Q: The target is a phosphoesterase from Bacillota, with this sequence: MVRIGVLSDTHGNLDGARIALNNMGKIDLLLHAGDHYKDAHQLAKTKELLVCAVVGNCDWDVKEPEDLLIDAAGKKIWLTHGHKYDVKASHDVLIKKAKQHSVDLVVHGHTHIPIIDEQEKIIICNPGSVTQPRGKKGPTYGLIEIFGDEVLVDIFEL

The starting minibinder is: MEVSVERRGDELLVTLRNATDEQLEEVVREAREYARENGLLAVVARPPDGRGSDYQLRIRPLLPRR

Predicted starting complex, target first:
């Protein structure tokens, strides 16, 4: 079983993010969907943790990818912040792009609102924000668990 | 296609240069199978539009966390 931690929209406040990391338990990979790209790498330094991160709309002068296609544990994951894909309005653009990328999962951020959605056999996960939640839930993070061909996606409140 | 391998602690960083998308998909498939057979994790992350001719594959043990 492969366990993948999911964070987004940490906005430079690492205290909540570190609590979330501890609550995740043992993870093999951390995904960070941006705002801020550098937060992901700061979190990884103290844990020797493998990290994949993208730039968000609040990342200034960062010459790193805005989108990543990740192959891990036999699943294809599209990691994006989502700000380029109208995610505050709907997941329609994400689904169209996800089909073009032939992915099993999309991980995004931007809205600070946690959601798990599934359309056309593609799972869409937004972990929300550990530091600046905007929905009815408090601070949140995500967890993706892959075992064989099965994927479980969960969101946890701190 | 050119392949280089760098060891960084418990991680192998495999760089593929001048790989086509088809070559990359085949390498990913082979790395996934190898990792499964040996209790390892293989991760490939790349931009979707193929920007940058280099691809990086990271192969590492599944690590316990405190």
């Amino acid at each position: 079983m492969v366990r993948i931690g999911v964070l987004s929209d940490t906005h430079g406040n690492l205290d909540g993010a570190r609590i979330a990391l501890n609550n995740m338990g043992k993870i093999d990979l951390l995904l960070h969907a941006g705002d801020h790209y550098k937060d992901a790498h700061q979190l990884a330094k103290t844990k020797e943790l493998l990290v994949c991160a993208v730039v968000g709309n609040c990342d200034w002068d960062v010459k790193e990818p805005e989108d990543l296609l990740i192959d891990a544990a036999g699943k294809k994951i599209w990691l994006t912040h989502g700000h380029k894909y109208d995610v505050k309005a709907s997941h329609d653009v994400l689904i169209k792009k996800a089909k073009q990328h032939s992915v099993d999962l999309v991980v995004h951020g931007h809205t600070h609102i946690p959601i798990i959605d599934e359309q056309e056999k593609i799972i869409i996960c937004n972990p929300g924000s550990v530091t600046q939640p905007r929905g009815k839930k408090g601070p949140t993070y995500g967890l993706i668990e892959i075992f064989g061909d099965e994927v479980l996606v969960d969101i946890f409140e701190l | 296609m050119e392949v280089s391998v760098e060891r960084r602690g418990d991680e192998l960083l495999v760089t593929l240069r001048n790989a086509t998308d088809e070559q990359l998909e085949e390498v990913v498939r082979e790395a996934r199978e190898y990792a499964r057979e040996n209790g390892l994790l293989a991760v490939v992350a790349r931009p979707p539009d193929g920007r940058g001719s280099d691809y990086q594959l990271r192969i590492r043990p599944l690590l316990p966390r405190r």

A: Every structure and binding outcome here is computed rather than measured.

Q: Should I expect swapping the binder's valine 43 to threonine, arginine 60 to alanine and proline 64 to tyrosine to leave binding intact, or change it?

A: Change it, much for the worse, with no reliable pose predicted. Val43 in strand 3 and Arg60 in strand 4 both rest on target Leu50, while loop residue Pro64 grazes target Lys26. More polar or shorter side chains may cover that leucine poorly.

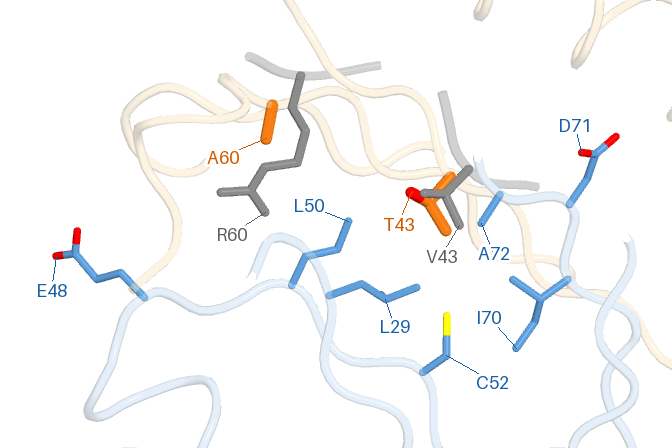
Valine 43 to threonine and arginine 60 to alanine near target Leu29, Leu50 and Ile70, with old side chains gray, new ones orange and target residues blue. Dashes in these pictures mark polar contacts in a single prediction; the discussion ignores those that don't recur across predictions.

Q: Does proline 47 to aspartate weaken or strengthen the association?

A: Neither, the predictions say. In strand 3, Pro47 skims target Asp67 and Leu68, whereas aspartate leans on target Pro65. Binder Asp49 also comes near the like-charged target Asp67, possibly offsetting any gain.

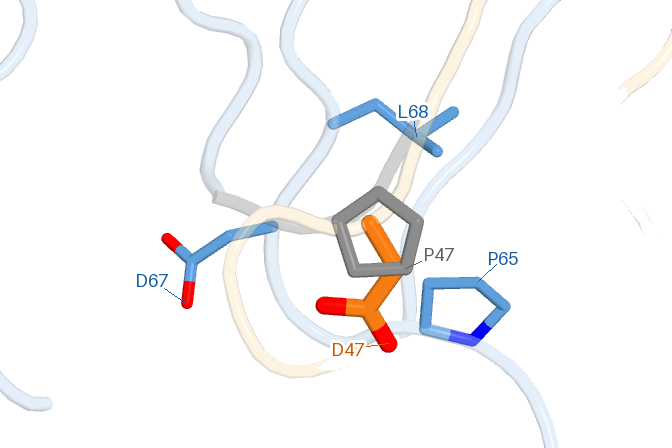
Proline 47 to aspartate beside target Pro65, Asp67 and Leu68.

Q: Does alanine 45 to leucine weaken binding?

A: Yes, predicted binding weakens. Ala45, in strand 3, sits against target Leu68. Leucine may fit awkwardly here, though the variant has no dependable pose to show why.

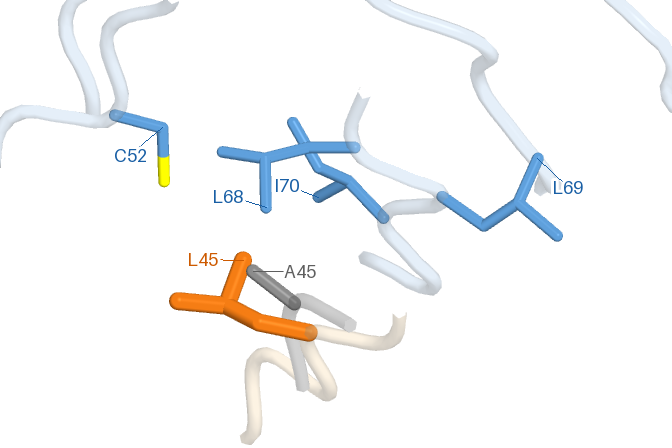
Alanine 45 to leucine near target Cys52, Leu68 and Ile70.

Q: Do arginine 46 to tyrosine, proline 48 to methionine and arginine 60 to phenylalanine undermine what the design already does well?

A: No, they build on it in the predictions, giving the best design so far. Tyr46 in strand 3 keeps arginine's packing and backbone hydrogen bond with target Leu69. In the following loop, Met48 retains proline's contacts with target Asp67, Leu69 and His101 and also reaches Trp78 and Lys97. Its backbone, which has the NH that proline lacks, hydrogen-bonds to target Asp67. Phe60 covers target Leu29 and Cys52 as well as Leu50. Binder Leu41, Val43 and Ala45 lose some packing, and no single swap can take the credit.

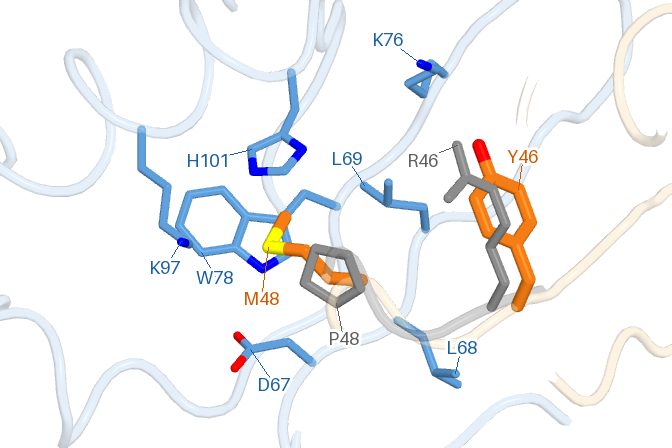
Proline 48 to methionine and arginine 46 to tyrosine near target Asp67, Leu69, Trp78 and His101.

Q: Is binding preserved, improved or reduced after threonine 20 to serine?

A: Probably reduced, though the prediction is uncertain. Neither residue at this loop position steadily touches the target, so contacts offer no explanation.

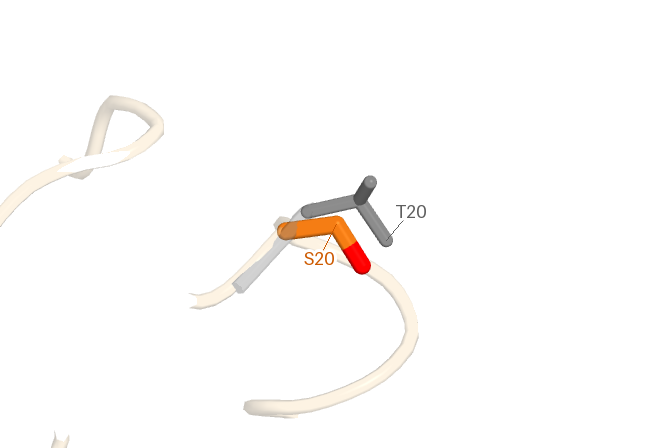
Threonine 20 to serine, with no target residue close enough to draw.

Q: Should I expect glutamate 25 to arginine, valine 28 to tyrosine, arginine 32 to methionine and arginine 65 to valine to change binding?

A: Yes, predicted binding is far worse. Helix 1 loses the salt bridges from Glu25 to target Lys76 and from Arg32 to target Asp71, a plausible cost. Tyr28 lies against target Asp71 as valine does, and loop position 65 stays out of steady contact. Binder Leu63 newly meets target Asp28.

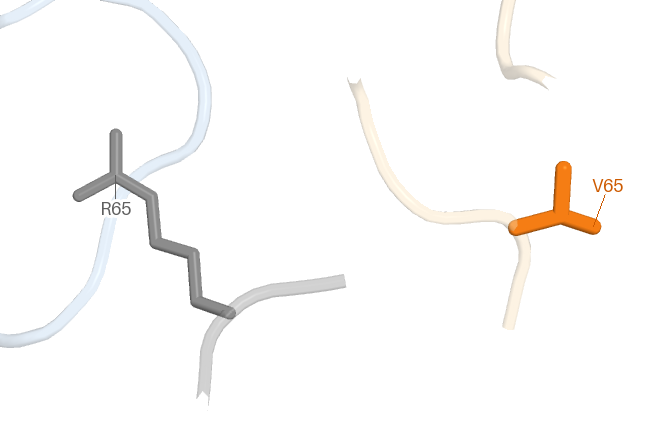
Arginine 65 to valine, with the old binder laid onto the new pose and no target residue close enough to draw.

Q: Do arginine 32 to glutamate, valine 44 to arginine, methionine 48 to proline and proline 61 to asparagine weaken or strengthen the association?

A: They greatly weaken it in the predictions, leaving no trustworthy pose. Glutamate could repel Arg32's partner, target Asp71, and proline gives up Met48's reach and backbone NH. Val44 in strand 3 pairs its backbone with target Asp71, while Pro61 in strand 4 has no steady partner.

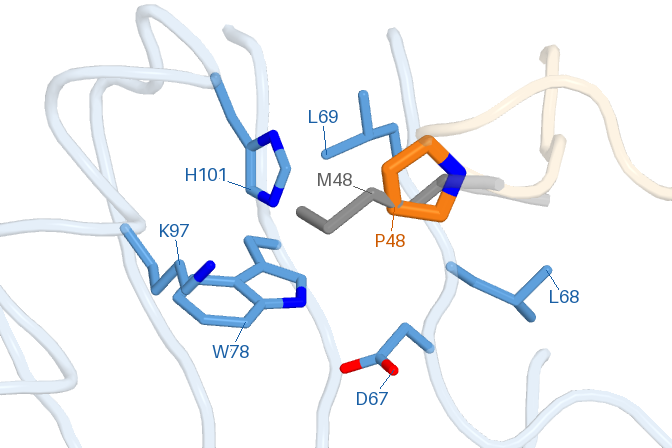
Methionine 48 to proline near target Asp67, Leu69 and Trp78.

Q: Does alanine 45 to isoleucine weaken binding?

A: Yes, it is predicted to. Alanine only brushes target Cys52, Leu69 and Ile70, while isoleucine presses on Cys52 and Leu68. Binder Leu41 and Arg58 gain packing, but Met48 loses its backbone bond, Val28 leaves target Asp71 and Phe60 leaves target Cys52. The added bulk seems to displace other contacts.

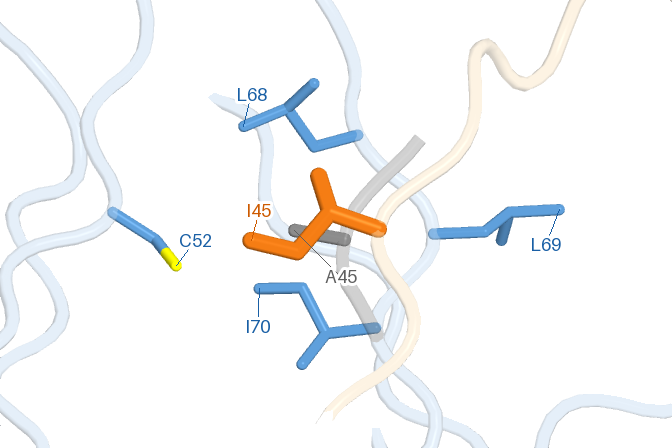
Alanine 45 to isoleucine near target Cys52, Leu68 and Ile70.

Q: Do valine 43 to lysine, valine 44 to tyrosine and methionine 48 to alanine undermine the best design so far?

A: Yes, severely, and no convincing pose is predicted. Lysine puts a charge where Val43 skirts the hydrophobic target Leu29 and Ile70, and alanine is too short for Met48's reach to target Trp78. Either could hurt, and the effect of replacing backbone-paired Val44 cannot be separated out.

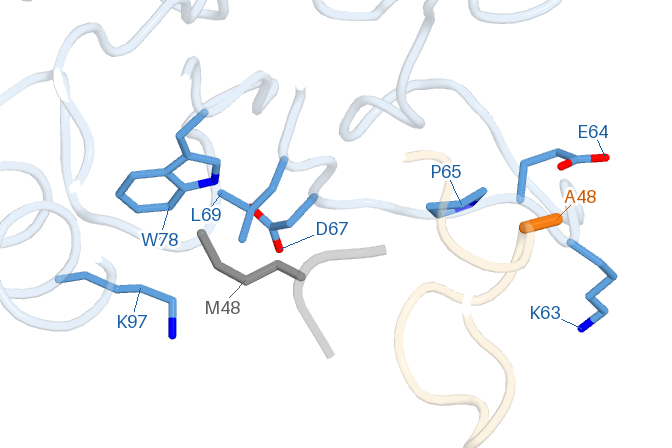
Methionine 48 to alanine near target Asp67, Leu69 and Trp78, with the variant laid onto the earlier pose.

Q: Is binding preserved, improved or reduced after alanine 45 to isoleucine, proline 47 to aspartate, glycine 50 to proline and arginine 65 to alanine?

A: Greatly improved in the predictions, making this the best design so far. Ile45 nestles against target Cys52, Leu68 and Ile70. Phe60 again leaves target Cys52, but Met48's backbone bond survives. Asp47, like proline, touches the target only lightly, loop residue Pro50 has no steady contact, and Ala65 just grazes target Met1. Since isoleucine alone fares worse, the accompanying swaps may help accommodate it, perhaps by reshaping the loop.

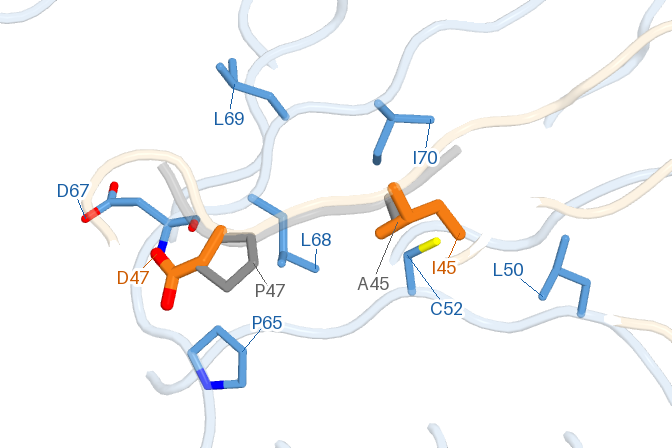
Alanine 45 to isoleucine and proline 47 to aspartate near target Cys52, Pro65, Leu68 and Ile70.

Q: Should I expect aspartate 47 to alanine, methionine 48 to serine and leucine 62 to glutamine to change binding?

A: Yes, for the worse, and the predicted pose changes. None of the replacements holds steady contact. Met48's broad packing and backbone bond disappear, as do Asp47's light contacts and the packing of Leu62, in strand 4, on target Asp28.

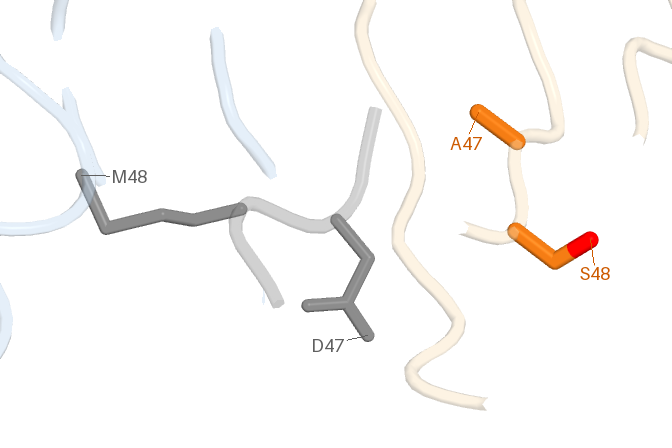
Methionine 48 to serine and aspartate 47 to alanine, with the old binder laid onto the new pose and no target residue close enough to draw.

Q: Do valine 43 to leucine, valine 44 to leucine and aspartate 49 to asparagine weaken or strengthen the association?

A: They sharply weaken it in the predictions. Leu43 lies more closely against target Leu29 and Ala72, and Leu44 adds packing to the backbone bond with target Asp71. In the loop, Asn49 hydrogen-bonds to target Asp67 but gives up Asp49's salt bridge to target Lys97. That loss may matter, as may leucine's lower preference for strands, but the contacts do not clearly explain so large a drop.

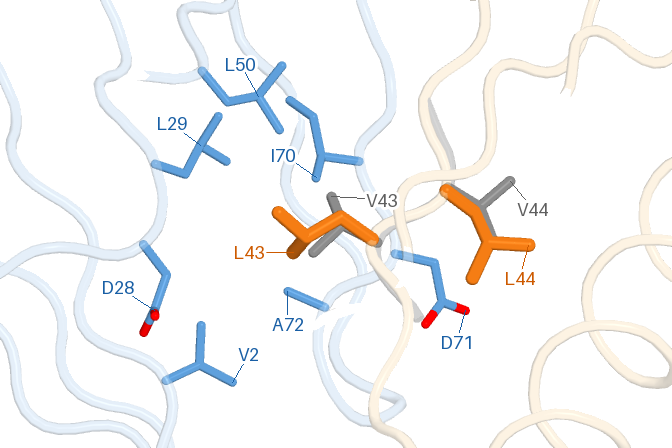
Valines 43 and 44 to leucine near target Leu29, Asp71 and Ala72.

Q: Do arginine 32 to asparagine, valine 44 to tyrosine and tyrosine 46 to tryptophan weaken binding?

A: No, predicted binding looks about the same. Asn32 trades the salt bridge with target Asp71 for a hydrogen bond and loses contact with target Gly74. Tyr44 and Trp46 keep their backbone bonds and both add packing on target Asp71, which may compensate. The earlier design stays.

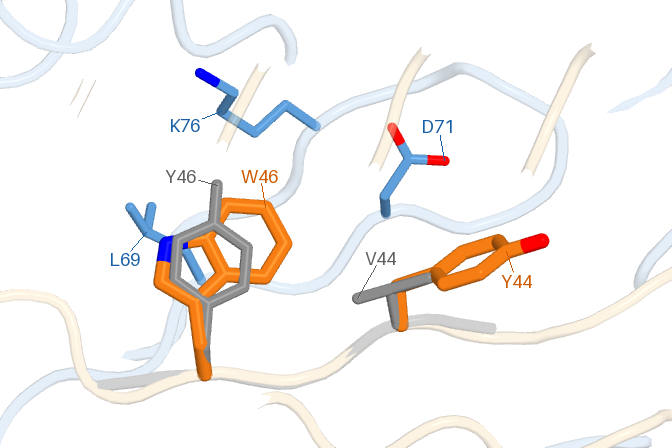
Tyrosine 46 to tryptophan and valine 44 to tyrosine near target Leu69, Asp71 and Lys76.

Q: Does serine 53 to glycine undermine the best design so far?

A: No, it keeps pace in the predictions, though it is not carried forward. This loop position has no steady target contact with either residue.

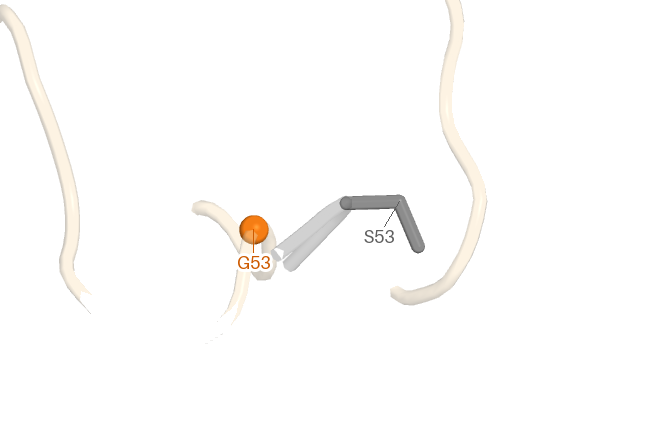
Serine 53 to glycine, with no target residue close enough to draw.

Q: Is binding preserved, improved or reduced after glutamate 25 to leucine, valine 28 to aspartate, aspartate 47 to glutamate and aspartate 49 to glutamine?

A: Heavily reduced, with no reliable pose predicted. Leu25 and Gln49 lack the charges that pair with target Lys76 and Lys97, and Asp28 would put an acid against target Asp71. Those seem likelier causes than lengthening the lightly engaged Asp47.

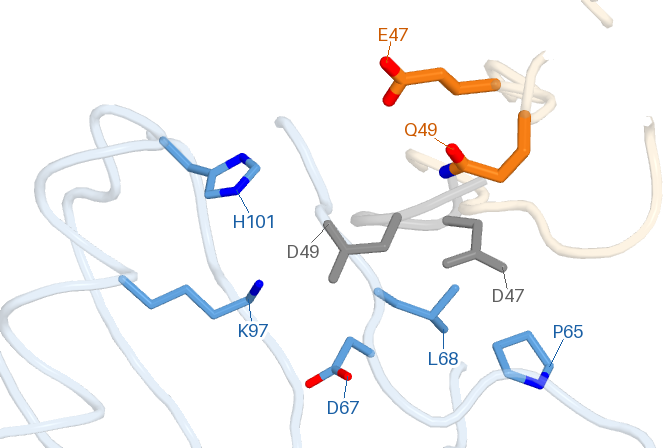
Aspartate 49 to glutamine and aspartate 47 to glutamate near target Asp67 and Lys97, with the variant laid onto the earlier pose.

Q: Should I expect valine 28 to isoleucine to leave binding intact, or change it?

A: Change it, for the better, in the predictions, so the swap is kept. Both side chains rest on target Asp71 from helix 1. Binder Leu41 now packs against target Asp28, to which binder Ala65 also gains a backbone hydrogen bond. The extra carbon may subtly reseat the binder.

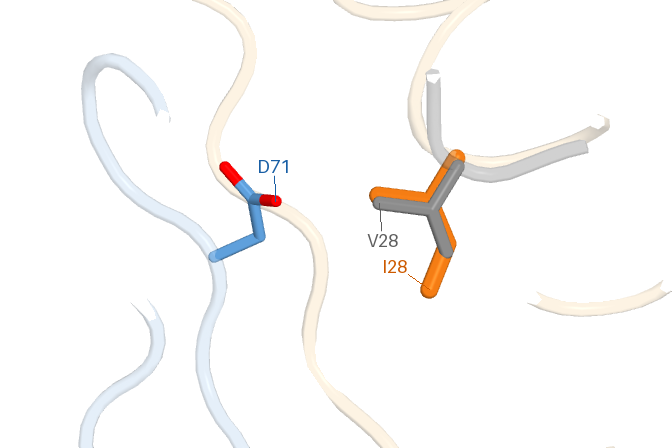
Valine 28 to isoleucine beside target Asp71.

Q: Do valine 44 to lysine, alanine 65 to arginine and arginine 66 to tryptophan weaken or strengthen the association?

A: They greatly weaken it in the predictions, and no dependable pose emerges. Val44 pairs with target Asp71's backbone. In the tail, Ala65 lies against target Lys26 and bonds to target Asp28, while Arg66 grazes that same lysine. Arg65 might crowd or repel it, though no swap is isolated.

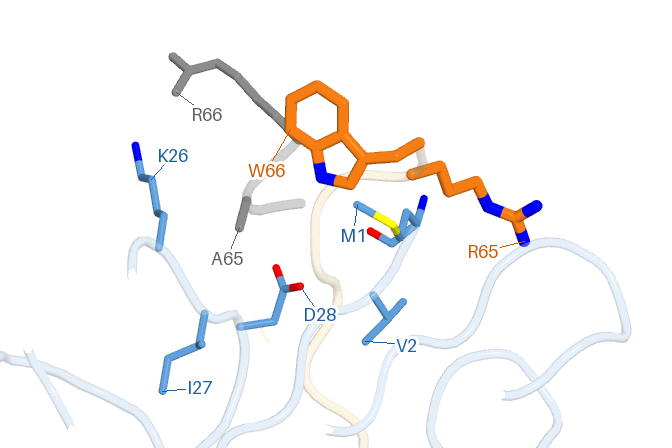
Alanine 65 to arginine and arginine 66 to tryptophan near target Lys26 and Asp28, with the variant laid onto the earlier pose.

Q: Which design is best overall?

A: The one from the valine 28 to isoleucine step, predicted to bind far better than the start: MEVSVERRGDELLVTLRNATDEQLEEVIREAREYARENGLLAVVIYDMDPRGSDYQLRIFPLLPAR

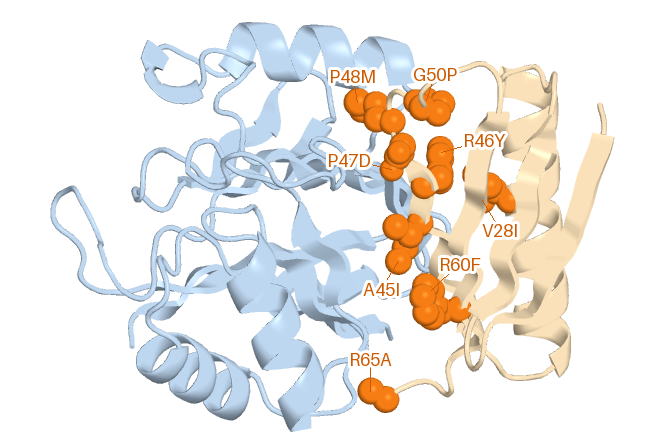
The final complex, with the target pale blue, the binder pale orange and side chains that differ from the start as orange spheres.

Q: What does this target want from a binder?

A: The predictions favor a strand whose backbone at positions 44 and 46 pairs with target Asp71 and Leu69, extended by Met48 bonding to target Asp67 and reaching toward Trp78. Positions 44 and 46 can accept aromatic side chains. Hydrophobic Val43, Ile45 and Phe60 cover the patch around target Leu50, although Ile45 pays off only alongside other swaps. Isoleucine suits position 28, and small Ala65 fits beside target Lys26. Around these, Glu25 and Asp49 pair with target Lys76 and Lys97, and Arg32 offers target Asp71 a salt bridge.

The predictions disfavor combinations that shorten Met48, remove the charges at 25 or 49, put acids at 28 or 32 facing target Asp71, or place basic residues at 43 or 44. Those warnings come from grouped swaps, so individual blame is uncertain. Added bulk seems useful only when the surrounding contacts survive it.